# Mutating a minibinder against a Neisseria Smr domain family protein

The target is an Smr domain family protein from Neisseria, possibly a single domain of it.

Target sequence: MKKYFCMIFFLLGACHSQEIKVKALRDVHGYNSTDAAYSLVDFVIPKGSICFLGEEKYGKTDRFVEIRCENGLKGLVIEDEAFKPAE

Starting binder sequence: SVEEDIREFTKGFIKAFKKLRKELEELIKNPDNKILFYKVSKIFRFLKYLQDNLKKLGASEEILSSLQKMYQEAIELLKKVPNVPEEIWKMVQ

Folding the sequences together gives this model.
Amino acid sequence: MKKYFCMIFFLLGACHSQEIKVKALRDVHGYNSTDAAYSLVDFVIPKGSICFLGEEKYGKTDRFVEIRCENGLKGLVIEDEAFKPAE
Amino acid sequence: SVEEDIREFTKGFIKAFKKLRKELEELIKNPDNKILFYKVSKIFRFLKYLQDNLKKLGASEEILSSLQKMYQEAIELLKKVPNVPEEIWKMVQ
């Protein structure tokens, strides 16, 4: 019964909660917007930070991934390979 | 403007292609690295997105042909990787 309910939601789409818990292997630059030419607001995610990687967002020059961290930082990263899965 | 957008998407393609070439060369050396396969598949998809936008914007055939040659070069590098998963081959088509 519950299994079929999830199947119906999946077919209707809109499940937006596919975040992956990760840990930063090094300091990682974060971005406020996919418009890198006009967004100069950067932040740094410190090595060891626990974060959640979300959806891909495409810019004109770079591929971004949404991120939110337990320390309160959130936005976009380009270097998603700088993270490893955490529990 | 449209012309500025064409220049920006073209820059993005070339930048992403250079990254893809580097990652493919690393994948040839380390074909057991699943993270590299994931990364490579994502970059290939991004290149197709950029080409599609350039076509929609009316980029010249000279630009589109040049970028397609780069894409084919990346495909040739992928052919040198052992045991490429079938879903990657389907996606790069």

All structures here are computed, as is every verdict on whether a mutation helps, harms or preserves binding; nothing is measured.

## 1. D5R

The starting design is our first baseline, the design a variant has to beat. Its Asp5, in helix 1, forms a salt bridge with Lys60 in a target loop. Does the binder bind better with D5R?

No, it is predicted to bind worse, and the baseline stays. The variant cannot be placed reliably on the target. A likely reason is that arginine turns an attraction to the lysine into a repulsion.

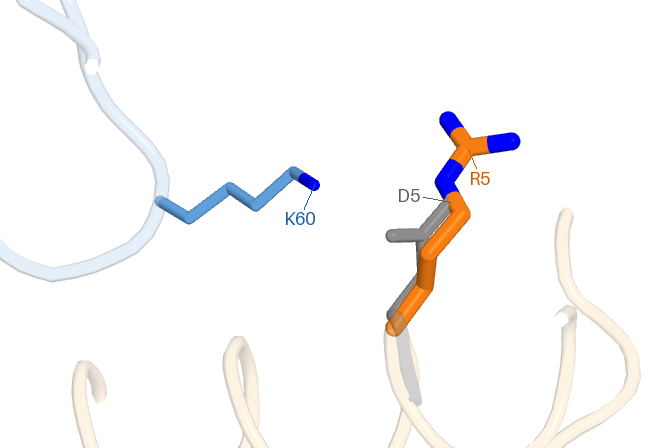
D5R laid onto the baseline pose near target Lys60, with the old side chain gray, the new one orange and the target blue. The close-ups each come from a single predicted structure, whose polar contacts are dashed; the text goes by what most predictions agree on, which may be fewer bonds.

## 2. F46R

Binder Phe46, in helix 2, rests against target Tyr58, Thr61, Asp62 and Arg63. Would you class F46R as affinity-enhancing, affinity-reducing or neutral?

It is predicted to be affinity-reducing, so Phe46 stays. No dependable binding arrangement emerges. Although arginine could in principle pair with target Asp62, it probably sacrifices the ring's packing while bringing positive charge near target Arg63.

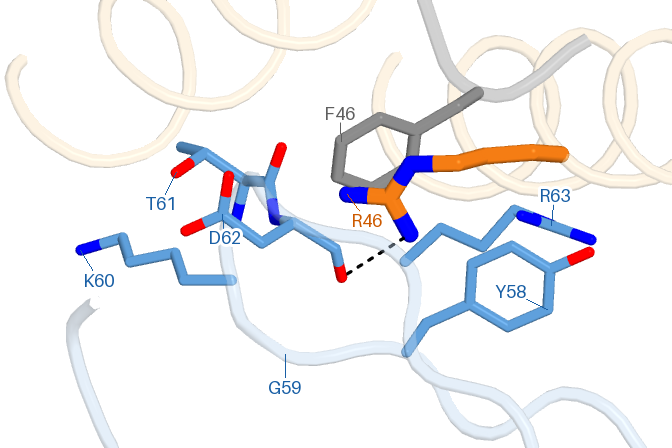
F46R beside the target stretch from Tyr58 to Arg63.

## 3. F9D

Binder Phe9, in helix 1, lies against target Lys60. Is it true that F9D would impair recognition of the target?

True, the prediction is for impaired recognition, and we keep Phe9. The variant's position on the target is uncertain. An acid beside a lysine sounds attractive, but much of lysine is hydrocarbon, which a phenyl ring probably covers better than a small, charged group can.

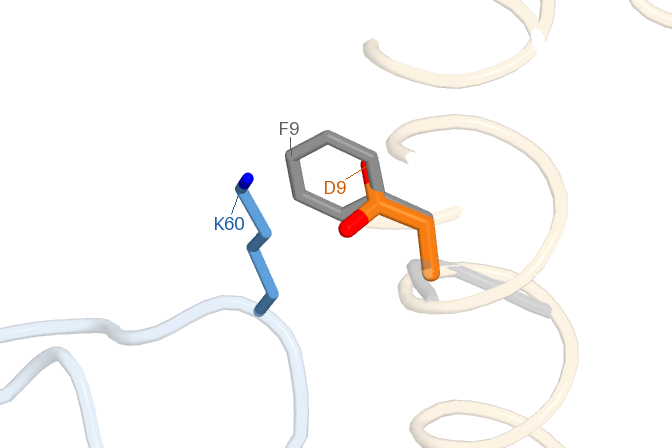
F9D laid onto the baseline pose, with target Lys60.

## 4. L50F

Binder Leu50, in helix 2, only grazes target Gly59 and Lys60. Is the L50F variant a stronger or weaker binder than the baseline?

Weaker, by prediction, so Leu50 remains. There is no trustworthy model of the new contacts. A light contact need not mean spare room, and the larger, rigid ring may crowd the target loop.

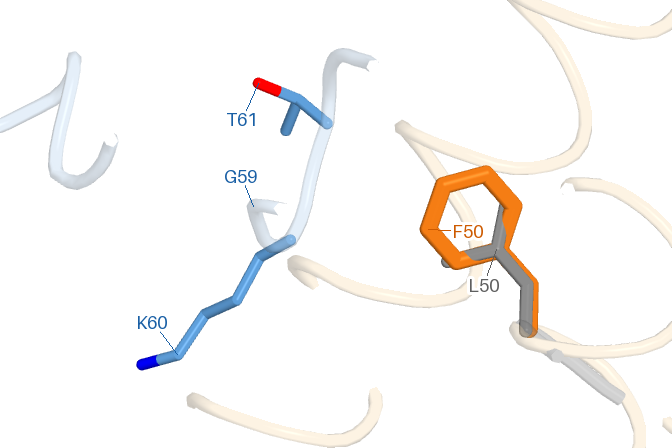
L50F laid onto the baseline pose, with target Gly59, Lys60 and Thr61.

## 5. D5E

Return to binder Asp5 and its salt bridge with target Lys60. D5E keeps the charge and adds one methylene group. Does it disrupt association?

Yes, predicted association suffers, and the baseline is unchanged. The variant has no well-defined placement. Negative charge alone seems insufficient here, perhaps because aspartate's shorter reach puts the carboxylate where the lysine can use it.

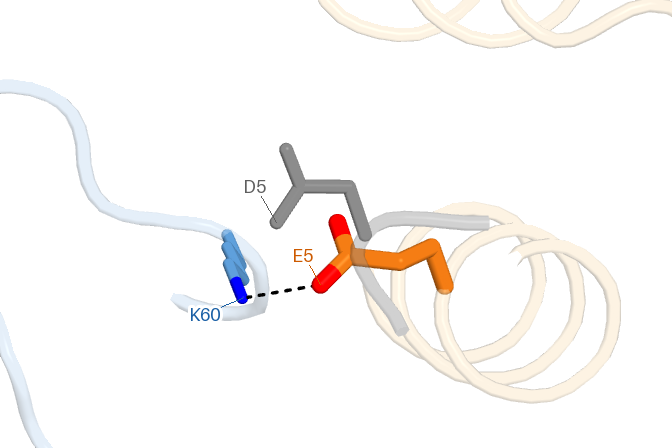
D5E next to target Lys60.

## 6. K39R

Binder Lys39, in helix 2, makes only glancing contact with target Glu81. Does the binder bind better with K39R?

Yes, it is predicted to bind far better, and K39R joins the baseline. Arg39 packs against target Asp80 and Glu81, and the binder shifts on the target. Binder Glu8 gains a salt bridge with target Lys60. Binder Lys19 gains a hydrogen bond to the backbone of target Ile78, though it also nears the like charge of target Arg63. Binder Phe46 loses contact with target Thr61.

Arginine's broad guanidinium group plausibly suits this acidic patch, and some of the benefit may come from the repositioning as a whole.

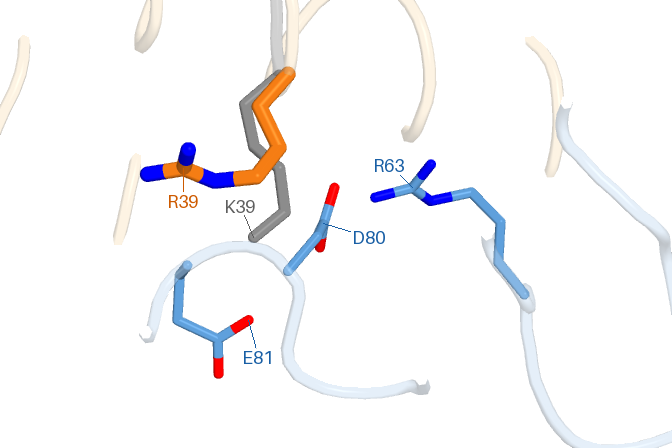
K39R with target Arg63, Asp80 and Glu81, the old binder laid onto the new pose.

## 7. D5Y

In the new baseline, binder Asp5 still pairs with target Lys60. Is D5Y affinity-enhancing, affinity-reducing or neutral?

It is computed to be strongly affinity-reducing, and we discard it. Tyr5 packs against the lysine, but the salt bridge at this position is gone, as is the one from binder Glu8. Packing by a bulky, neutral ring appears a poor substitute for the short acid.

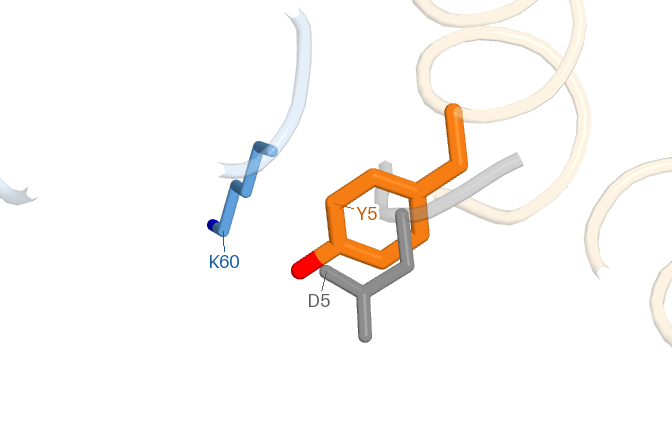
D5Y beside target Lys60.

## 8. K15A

Binder Lys15, in helix 1, forms a salt bridge with target Asp62. Suppose someone claims that K15A would impair recognition. Is that true?

True, and the predicted impairment is large, so Lys15 stays. Ala15 makes no lasting contact with the target, and binder Glu8 stops packing against target Lys60. The charge pair at position 15 may help hold helix 1 along the target loop.

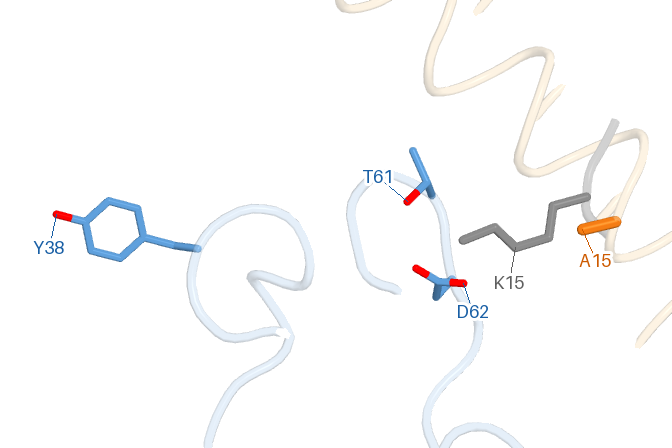
K15A with target Tyr38, Thr61 and Asp62.

## 9. F46N and P85D

Binder Phe46 now sits against target Tyr58, Asp62 and Arg63, while the binder's Pro85, in a loop, has no regular contact with the target. With both F46N and P85D, is the variant stronger or weaker than the baseline?

Much weaker, according to the prediction, and neither mutation is kept. The complex cannot be modelled with confidence. Losing the aromatic ring is the natural suspect, given F46R, but this variant cannot separate that loss from the effect of P85D.

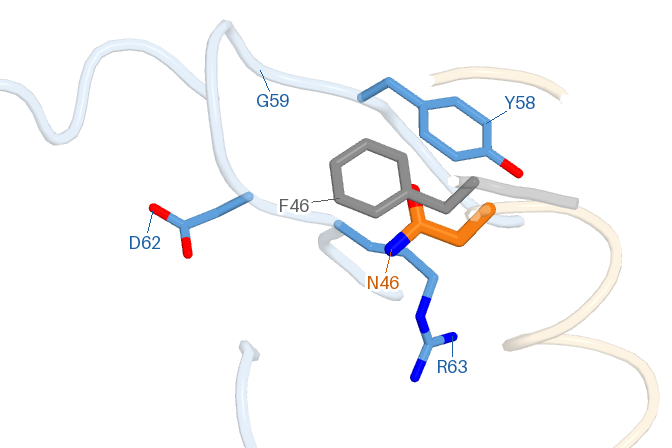
F46N with target Tyr58, Gly59, Asp62 and Arg63.

## 10. S41T

Binder Ser41, in helix 2, just brushes target Leu11. Does S41T disrupt association?

No, predicted association is essentially unaffected, and the baseline keeps serine. Thr41 has no persistent target contact. The original touch probably contributes little, and the extra methyl group seems to be tolerated.

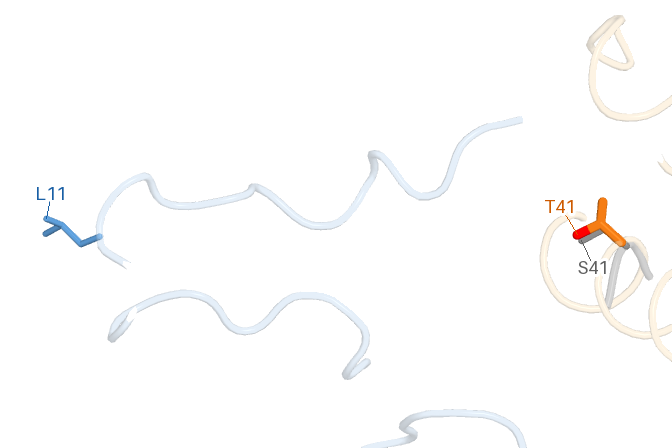
S41T near target Leu11.

## 11. Y49E

Binder Tyr49, in helix 2, packs against target Tyr58. Does Y49E make the binder bind better?

No, predicted binding is far worse, and the mutation is dropped. No reliable bound structure is found. Glutamate offers a charge where there was a broad ring, which presumably leaves the target's tyrosine without a suitable packing partner.

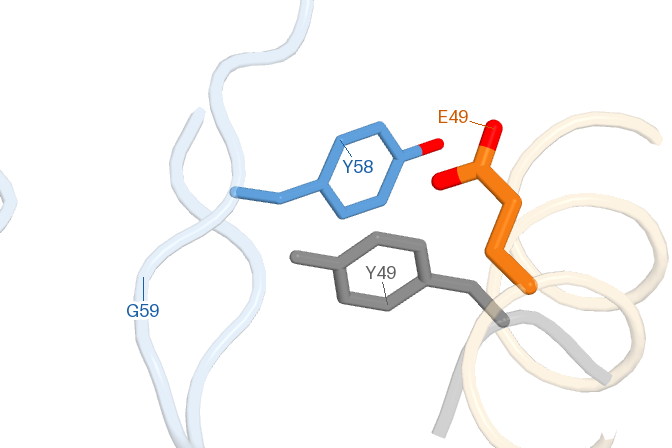
Y49E beside target Tyr58 and Gly59.

## 12. D5A

D5A trims binder Asp5, a salt-bridge partner of target Lys60, to a methyl side chain. Where does this variant belong: affinity-enhancing, affinity-reducing or neutral?

The prediction is affinity-reducing, so Asp5 stays. Ala5 has no consistent target contact, and binder Glu8 no longer packs against target Lys60. Other contacts appear: binder Phe9 meets target Thr61, and binder Tyr49 hydrogen-bonds to the backbone of target Gly59 and Lys60. Apparently these do not repay the loss of the aspartate.

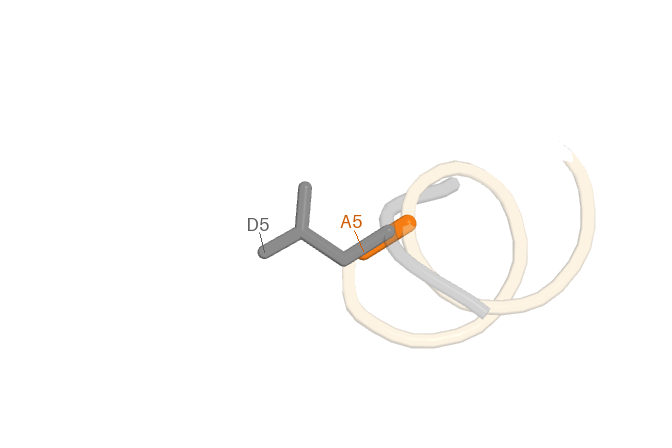
D5A, the old binder laid onto the new pose, with no target residue near enough to draw.

## 13. D5Q

D5Q replaces the same binder aspartate, paired with target Lys60, with a longer, neutral amide. Is it true that this would impair recognition?

True, modelled recognition is poorer, and the baseline stands. Gln5 makes only faint contact with the lysine. Taken with the arginine, glutamate, tyrosine and alanine variants, this suggests that position 5 needs both a negative charge and a short side chain.

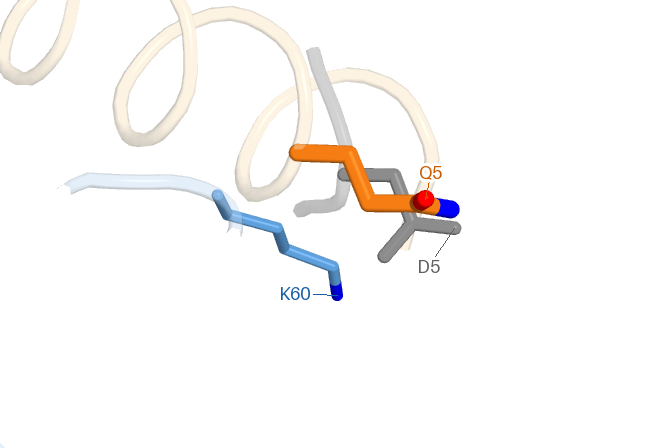
D5Q near target Lys60.

## 14. F17Q and Y49W

Binder Phe17, in helix 1, has no sustained target contact, while binder Tyr49 leans on target Tyr58. Is a variant carrying F17Q and Y49W a stronger or weaker binder than the baseline?

It is predicted to be stronger, and both mutations enter the baseline alongside K39R. Trp49 keeps the contact with target Tyr58, and Gln17 remains out of steady contact. Binder Glu8 loses its salt bridge with target Lys60, so that bridge seems dispensable here.

The larger indole ring may cover the target's tyrosine more fully. Still, neither mutation is tested alone, so neither can take the credit.

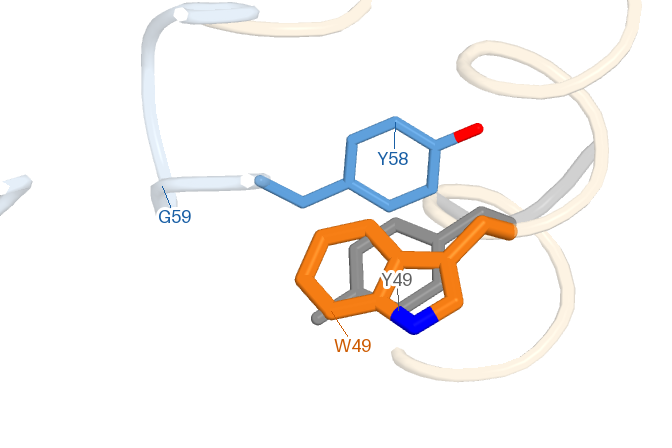
Y49W beside target Tyr58 and Gly59.

## 15. Q51M

Binder Gln51, in helix 2, makes no stable contact with the target. Does Q51M disrupt association?

No, computed association is about the same, and Gln51 is retained. Met51 does not engage the target either. Both residues are comfortable in helices, so the swap probably changes little that matters to the interface.

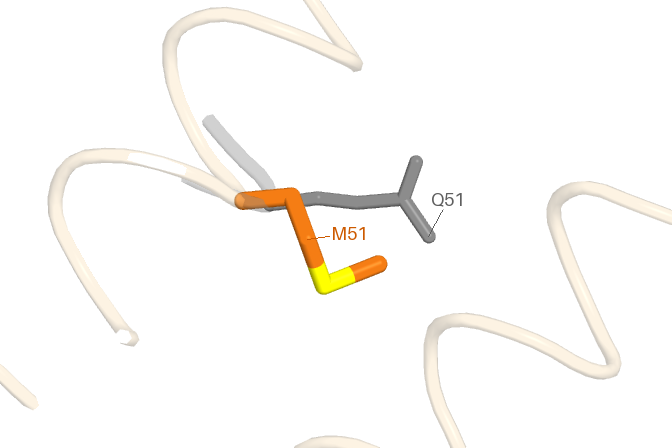
Q51M, with no target residue close enough to be shown.

## 16. F46R

The baseline now carries Gln17, Arg39 and Trp49, and its Phe46 still lies against target Tyr58, Asp62 and Arg63. In this setting, does the binder bind better with F46R?

No, it is expected to bind far worse, and Phe46 stays. Once again the variant lacks a convincing placement. The intervening mutations do not rescue arginine, which supports the idea that this site needs an uncharged packing surface.

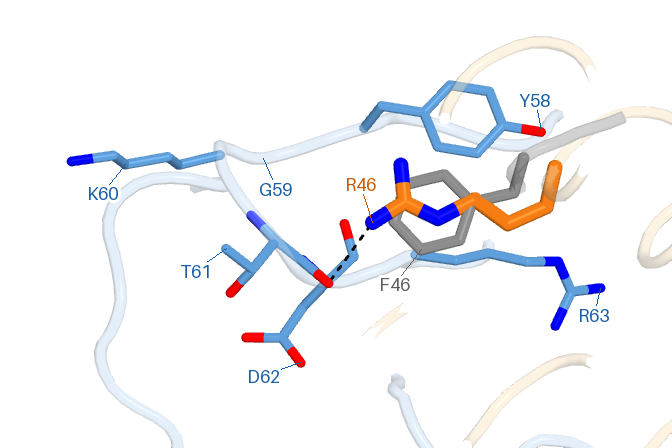
F46R with target Tyr58, Gly59, Lys60, Thr61, Asp62 and Arg63.

## 17. I35F

Binder Ile35, in helix 2, packs against the target's Pro85. Would you call I35F affinity-enhancing, affinity-reducing or neutral?

It is predicted to be affinity-enhancing, and it becomes part of the baseline. Phe35 keeps the proline contact and also reaches target Ile20 and Leu53. These strand residues offer a nonpolar patch, which the phenyl ring probably spans better than the shorter, branched isoleucine.

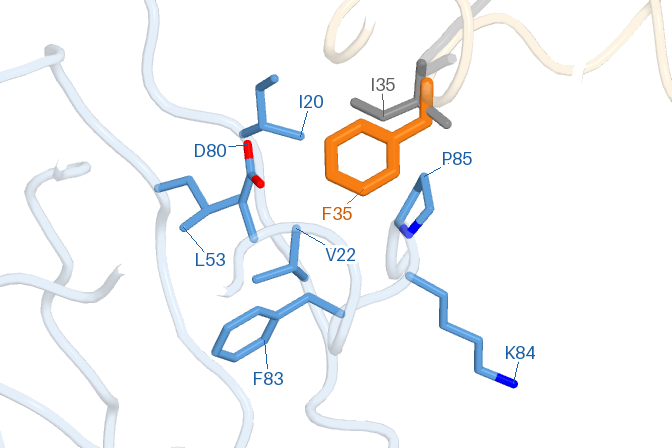
I35F among target residues including Ile20, Leu53 and Pro85.

## What this target wants from a binder

The best design overall carries F17Q, I35F, K39R and Y49W. It is predicted to bind far better than the starting design, and its interface is modelled with confidence.

Final binder sequence: SVEEDIREFTKGFIKAQKKLRKELEELIKNPDNKFLFYRVSKIFRFLKWLQDNLKKLGASEEILSSLQKMYQEAIELLKKVPNVPEEIWKMVQ

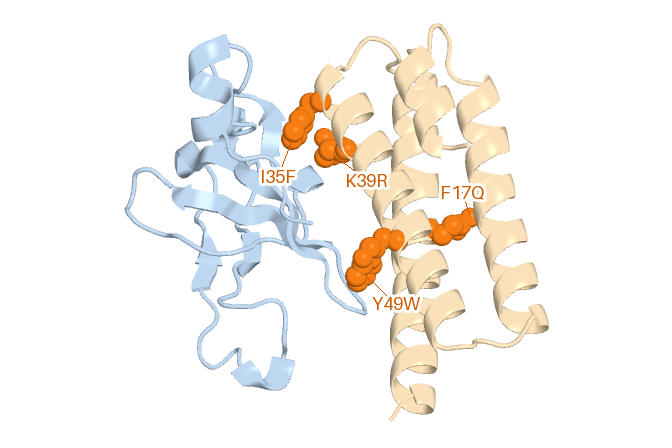
The final complex, with the target pale blue, the binder pale orange and the side chains that differ from the start as orange spheres.

Along binder helix 1, the predictions favor charges that complement the target loop: a short acid, Asp5, for target Lys60, and a base, Lys15, for target Asp62. Binder Glu8 and the ring of Phe9 pack against that same target lysine. Binder Lys19, never mutated, ends up in salt bridges with target Asp80 and Glu81 and hydrogen-bonded to the backbone of target Ile78.

Along binder helix 2, they favor arginine at 39 against the target's Asp80 and Glu81, with aromatic rings on either side. Binder Phe35 covers target Ile20, Leu53 and Pro85, and binder Phe46 covers target Tyr58, Asp62 and Arg63. Binder position 49 also meets target Tyr58, though the evidence for tryptophan there comes only together with F17Q. Binder Tyr38 and Lys42 touch target Ile20 and Glu56 respectively, but their importance is untested.

The predictions argue against replacing binder Asp5, even with glutamate, trimming Lys15 to alanine, enlarging Leu50 to phenylalanine, or trading the rings at 9, 46 and 49 for charged side chains. The swaps tried at binder positions 41 and 51, which hardly engage the target, leave predicted binding about where it is.